Researcher: How does the starting antibody Fv sit on the replicative helicase loader/inhibitor from Neobacillus drentensis? Numbering runs sequentially along each chain.

Target: MIKRETFALLTRITVFYDQFEVNQEKVNLWHEVLREYPLTEIQGNLLTFVRNSSYPPKLAELIACDNRMKRVPTWRKPGIQPPS

Starting design: VH: DVQLQESGPSLVKPSQTLSLTCSVTGDSIAGNFWSWIRKFPGNRLEYMGFVLYQGATEYNPSLKSRISITRDTSKNQYYLDLNSVTTEDTATYYCANGRLDYWGQGTLVTVSA VL: DIVLTQSPATLSVTPGNSVSLSCRASQSVRSDLHWYQQKSHESPRLLIKYASTLESGIPSRFSGSGSGTDFTLSINSVETEDFGMYFCQQDVDLIATFGGGTKLEIK

Folding the sequences together gives this model.
């Protein structure tokens, strides 16, 4: 992604998490890693991540895995299972 | 398919504010970021700045004291205001997305007394 | 501030011949350099992204090369529709900059 896209992504994180700050240094440093990834992929990962966390993501949490596939680490069954 | 269309006056007097509108179709401006670029008569392109979906902006330092880029998500439009224009601001003005792969047709704005 | 210097300013060519256009950056932009074409009375059109990746729908006679500070746009067997302005653009900074352009014209 281009640096403007990194800025847009980080700014979107602030909409989900009031405690997340954006400044030029953070944009520059996150872009050094994110330059190798398309915005659409990372933005999709963000939308999955926000469903499962009250805290803003670390950079690695947006890159390393598909958070959409990760359930809350609980041992209970899904709520759609029929009574037996 | 994203489409962008510039609109506004073609003639502005020196010292006035140049105000342009970009109307976006095929996507919501709330989900993206949007740019203004201008081309001077000598074919020089200048990136003016951009606005993000929540309203945050970044401007070319050469314009920082005079430029404002705003948006209205309910109208799916974003805007350029350039204050205190001179004849040197005569250019063709383009709106574009943030990646600069979708451009409007451009609108020529002439600044003259 | 990154300055992009394009050369030559004007390039005269007979259709069917091949040309190369140069873009030099004042400091490394790595591969974050893109090429645009602008024909008369048209908007700029993205040709090459990230120095060498051809944009979808762009003819294969266009190619890009380079990294760091020195970049080349090549047009193999120029066609009459290729005449116009060519610009390089960097995306290392939040605020993009464009080169001064090369005018490709018929010889």

Modeller: Every structure and binding effect here is computed, not measured. The heavy chain lies along the target helix bearing R4, E5, F7, A8, T11 and R12. Light CDR-L3 meets target I2, K3, R4 and F7, while CDR-L1 pairs charges with target E32 and R35. This design is the current lead.

Researcher: Light D93, in CDR-L3, grazes target K3 and R4. Is light D93N predicted to bind better, worse or the same?

Modeller: About the same, so the lead stays. Asparagine grazes the same residues, suggesting that this peripheral charge matters little.

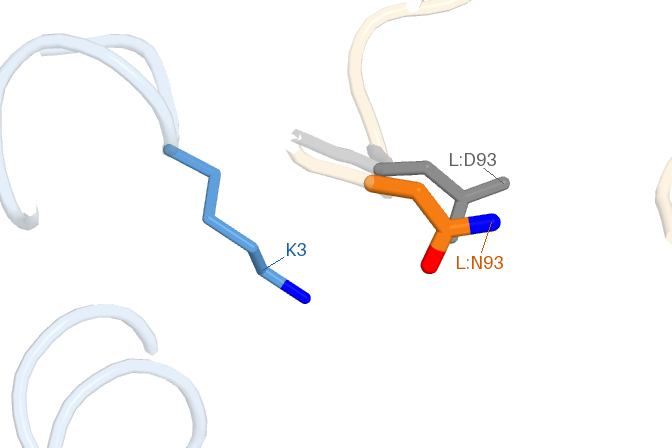
Light D93N beside target K3, with the old side chain gray, the new one orange and target residues blue. These views use one predicted model apiece and draw its polar contacts as dashes; some don't hold up in repeat predictions, and the text doesn't count them.

Researcher: Heavy G31, in CDR-H1, brushes target R12. Light L94, in CDR-L3, rests against target K3, R4 and F7 and makes a backbone hydrogen bond with R4. Would heavy G31D + light L94D be preferred?

Modeller: No, the current lead is predicted to bind better. Heavy D31 still only brushes R12. Light D94 gains a hydrogen bond to target Q24 but loses R4. Putting charge in a hydrophobic spot may be costly, though the mutations aren't separated.

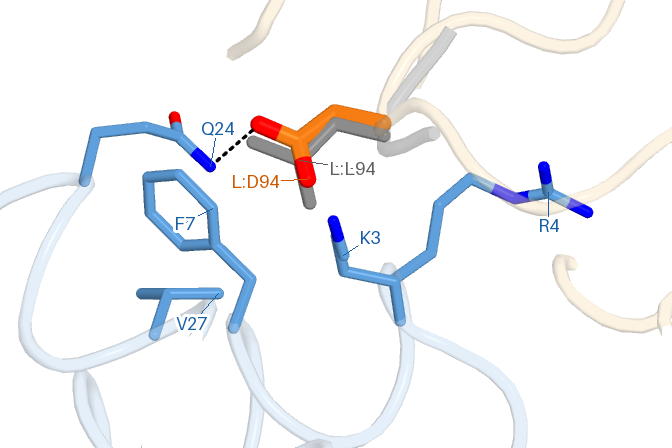
Light L94D with target K3, R4, F7, Q24 and V27.

Researcher: Would light L94F, replacing that same leucine, hurt the grip?

Modeller: Yes, it is predicted to weaken binding. The ring reaches target Q24 and V27 and the backbone bond survives, but the packing against R4 goes. Leucine's fit there may matter more than extra reach.

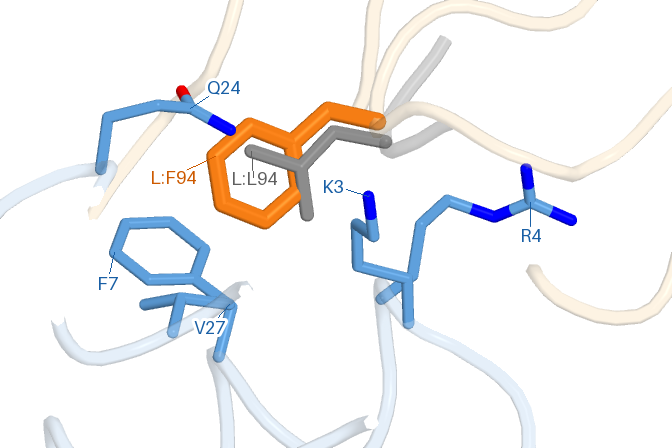
Light L94F with target K3, R4, F7, Q24 and V27.

Researcher: Light R30, in CDR-L1, pairs with target E32 and lies against the like-charged R35. Light D91, in CDR-L3, touches target I2 and forms a salt bridge with R4. Is light R30N + D91Y a weaker or stronger partner?

Modeller: Far weaker, by prediction, and it has no reliable pose. Removing two salt bridges is a plausible cause, but the blame can't be divided.

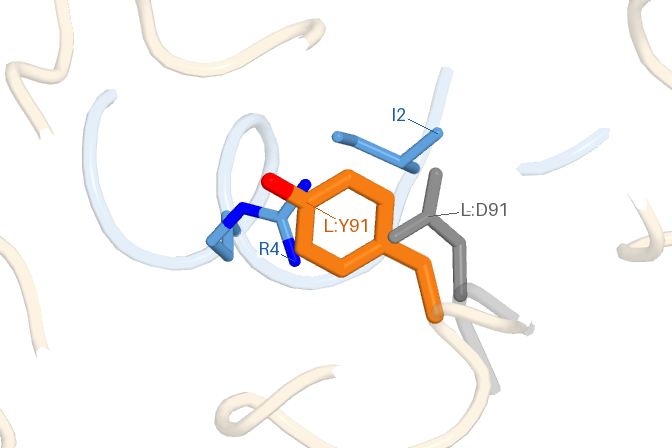
Light D91Y, laid onto the lead's pose, with target I2 and R4.

Researcher: Light V92 makes a backbone hydrogen bond with target K3, next to D91's bridge to R4. Do you estimate that light D91R + V92Q strengthens, weakens or preserves binding?

Modeller: Weakens it greatly, by this estimate, leaving the pose uncertain. Arginine would face target R4 with a like charge. Both mutants lacking light D91 fare badly, which suggests the acid matters, though neither isolates it.

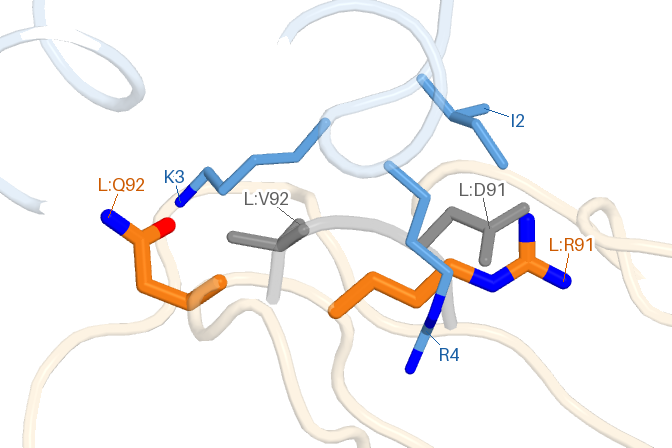
Light D91R + V92Q with target I2, K3 and R4.

Researcher: In heavy CDR-H2, F50 lies against target R4 and F7, Y53 meets target R12, and A56 has no steady contact. How does heavy F50W + Y53R + A56P compare?

Modeller: Its predicted binding is far worse, with no dependable placement. Tryptophan could crowd the site, arginine could repel R12, or proline could distort the loop.

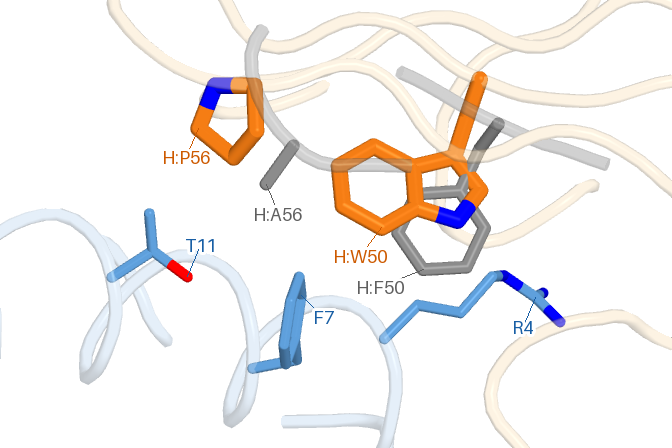
Heavy F50W + A56P with target R4, F7 and T11.

Researcher: Heavy G98, in CDR-H3, hydrogen-bonds to target R4 through the backbone. Would heavy G98E be favored?

Modeller: No, the prediction favors the lead. The backbone bond remains, but glutamate sits near target E5, and repulsion may explain why the pose shifts. Heavy Y53 and R99 gain contacts, while heavy Y47 loses its packing against R4 and light L94 its bond to it.

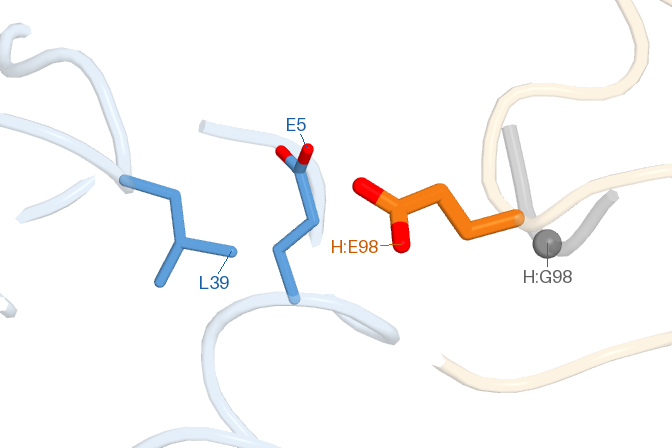
Heavy G98E with target E5 and L39, the old binder laid onto the new pose.

Researcher: Heavy L52, in CDR-H2, covers target F7, A8 and T11. Light R30 pairs with target E32, and light L94 rests on target K3, R4 and F7. Would heavy L52D + light R30K + light L94P cost any grip?

Modeller: Yes, the predicted loss is large, and no pose is trustworthy. Lysine keeps the charge, so the likelier culprits are aspartate on a hydrophobic patch and proline, which lacks a backbone NH to donate.

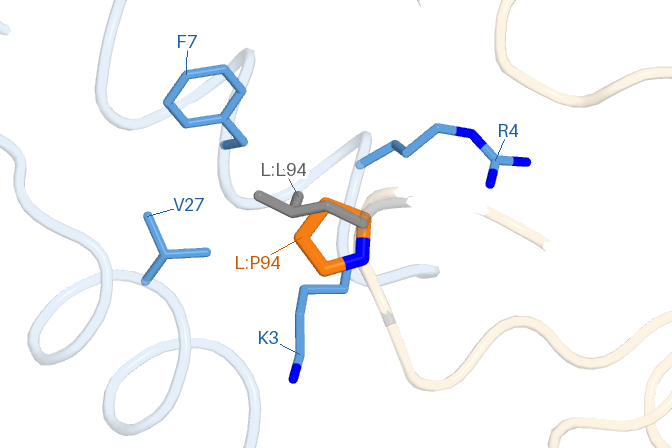
Light L94P, laid onto the lead's pose, with target K3, R4, F7 and V27.

Researcher: Back at heavy G98, with its backbone bond to target R4, does heavy G98F make a weaker or stronger partner?

Modeller: Weaker, the prediction suggests, and its placement is uncertain. A bulky ring probably fits poorly beside target R4 and E5.

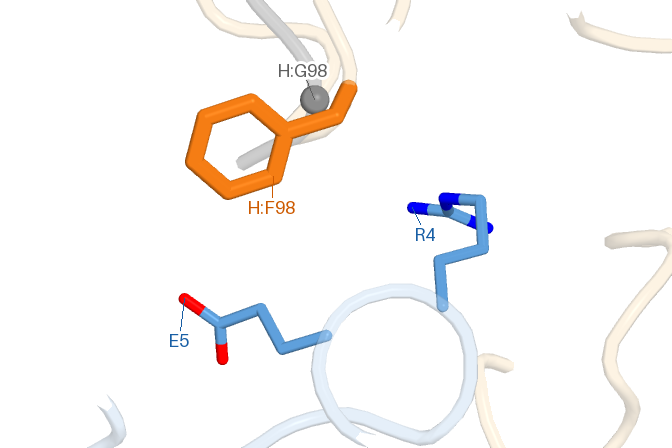
Heavy G98F with target R4 and E5.

Researcher: Heavy L52 covers target F7, A8 and T11, heavy G98 bonds to target R4, and light S31, in CDR-L1, has no steady contact. What is your estimate for heavy L52V + heavy G98N + light S31D?

Modeller: Binding strengthens, by this estimate, and this mutant becomes the current lead. Heavy N98 keeps the backbone bond and adds hydrogen bonds to target R4 and E5. Heavy V52 retains F7 and A8, light D31 stays clear, and light V92 loses its bond to target K3. A small neutral amide may suit position 98 where an acid or ring doesn't, but credit belongs to the trio.

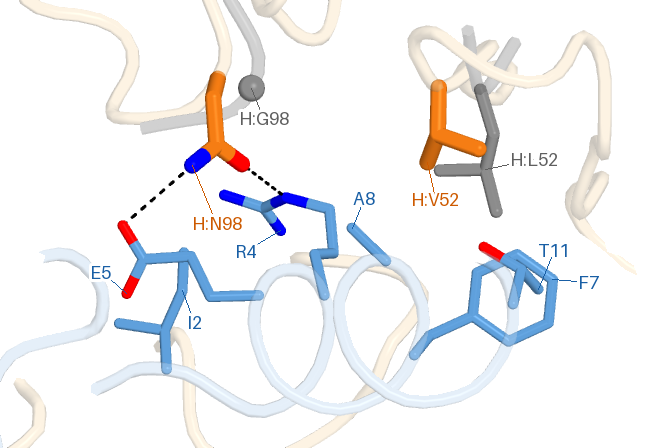
Heavy L52V + G98N with target I2, R4, E5, F7, A8 and T11.

Researcher: Heavy R99, in CDR-H3, now touches target I2 and forms a salt bridge with E5. Is heavy R99Y better, worse or the same?

Modeller: About the same in predicted binding, so arginine stays. Tyrosine lies against both residues and hydrogen-bonds to E5, while heavy N98 loses its own bond there. The new contacts may offset the missing bridge.

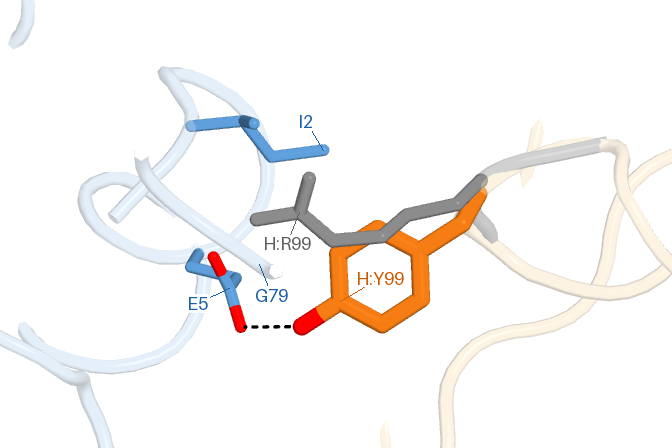
Heavy R99Y with target I2, E5 and G79, the old binder laid onto the new pose.

Researcher: Heavy A30, in CDR-H1, has no steady contact, and heavy E58, in CDR-H2, leans on target F7. Would heavy A30S + E58Q be preferred?

Modeller: Yes, it is predicted to bind better and becomes the lead. S30 stays clear and Q58 still meets F7. Light V92 regains its backbone bond to target K3, while light L94 loses its bond to target R4. A neutral neighbor may suit F7, but the contacts don't clearly explain the gain.

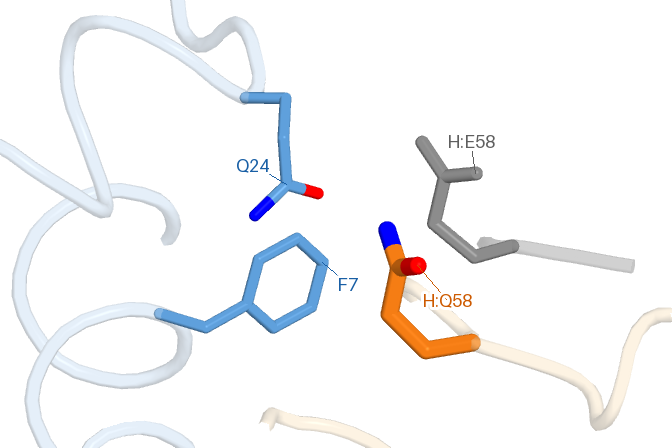
Heavy E58Q with target F7 and Q24.

Researcher: Light Y50, in CDR-L2, skims target I2. Would light Y50M loosen the hold?

Modeller: No, predicted binding holds about steady, and the lead is unchanged. Methionine makes no lasting contact, so the tyrosine probably contributes little.

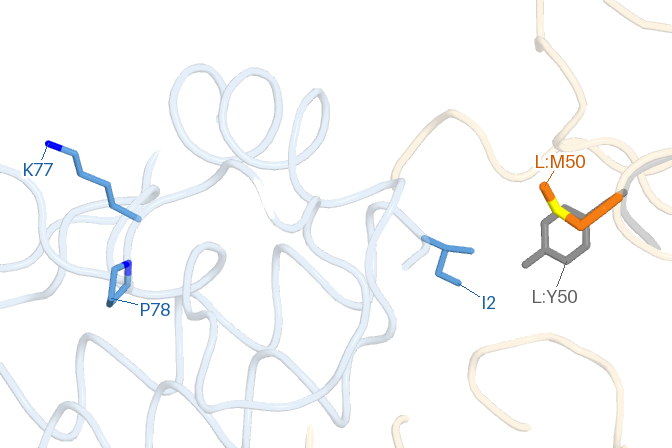
Light Y50M with target I2, K77 and P78.

Researcher: In the current lead, heavy V52 contacts target F7, A8 and T11, heavy Q54 in CDR-H2 meets target R12 and V15, and light D31 has no steady partner. Is heavy V52A + heavy Q54E + light D31S weaker or stronger?

Modeller: Weaker, as modelled. Heavy E54 forms a salt bridge with R12, but heavy A52 only grazes A8, and light S31 stays clear. Lost hydrophobic cover may outweigh the new bridge.

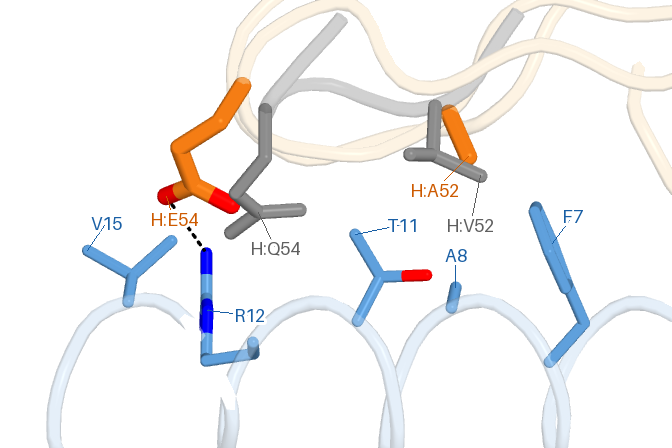
Heavy V52A + Q54E with target F7, A8, T11, R12 and V15.

Researcher: And heavy Q54E alone, replacing the glutamine against target R12 and V15: does it strengthen, weaken or preserve binding?

Modeller: Strengthens it greatly, by this estimate, making it the lead. Glutamate keeps both contacts and adds the salt bridge to R12, the likely source of the gain. Heavy Y47 and light L94 also gain hydrogen bonds to target R4. The previous mutant's loss therefore points to heavy V52A, light D31S or both.

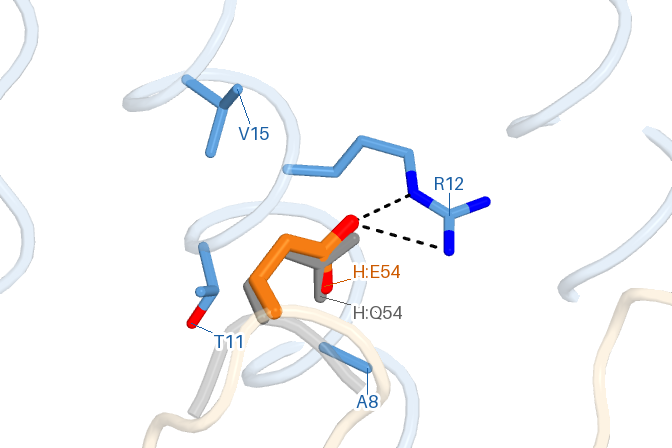
Heavy Q54E with target A8, T11, R12 and V15.

Researcher: Which design is best overall?

Modeller: That one, carrying heavy A30S + L52V + Q54E + E58Q + G98N and light S31D. It has a confidently modelled interface and is predicted to bind far better than the start.

Final design: VH: DVQLQESGPSLVKPSQTLSLTCSVTGDSISGNFWSWIRKFPGNRLEYMGFVVYEGATQYNPSLKSRISITRDTSKNQYYLDLNSVTTEDTATYYCANNRLDYWGQGTLVTVSA VL: DIVLTQSPATLSVTPGNSVSLSCRASQSVRDDLHWYQQKSHESPRLLIKYASTLESGIPSRFSGSGSGTDFTLSINSVETEDFGMYFCQQDVDLIATFGGGTKLEIK

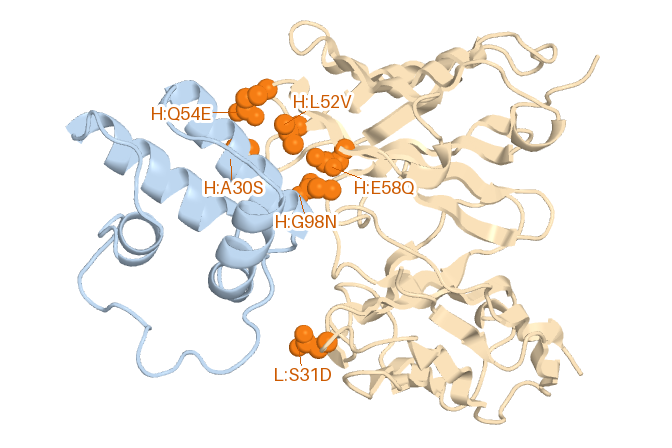
The final complex, target pale blue and binder pale orange, with side chains that differ from the start as orange spheres.

Researcher: What does this target want from a binder?

Modeller: The predictions favor acids facing its arginines: heavy E54 at R12, most clearly, along with light D91 at R4 and light D32 at R35. Light R30 supplies the opposite charge for target E32.

Around target R4, F7 and A8, they favor fitted hydrophobic cover from the aromatic heavy F33, Y47 and F50 and the branched heavy V52 and light L94, with neutral heavy Q58 alongside. Target E5 appears to suit hydrogen-bond donors: asparagine at heavy 98, and arginine or tyrosine at heavy 99. Light 50 and 93 tolerate the changes tried.

The predictions discourage an acid or bulky ring at heavy 98 and an aromatic at light 94. Less certainly, since these mutations came in combinations, they argue against losing light D91, putting aspartate or proline at light 94, or making heavy 52 tiny or charged.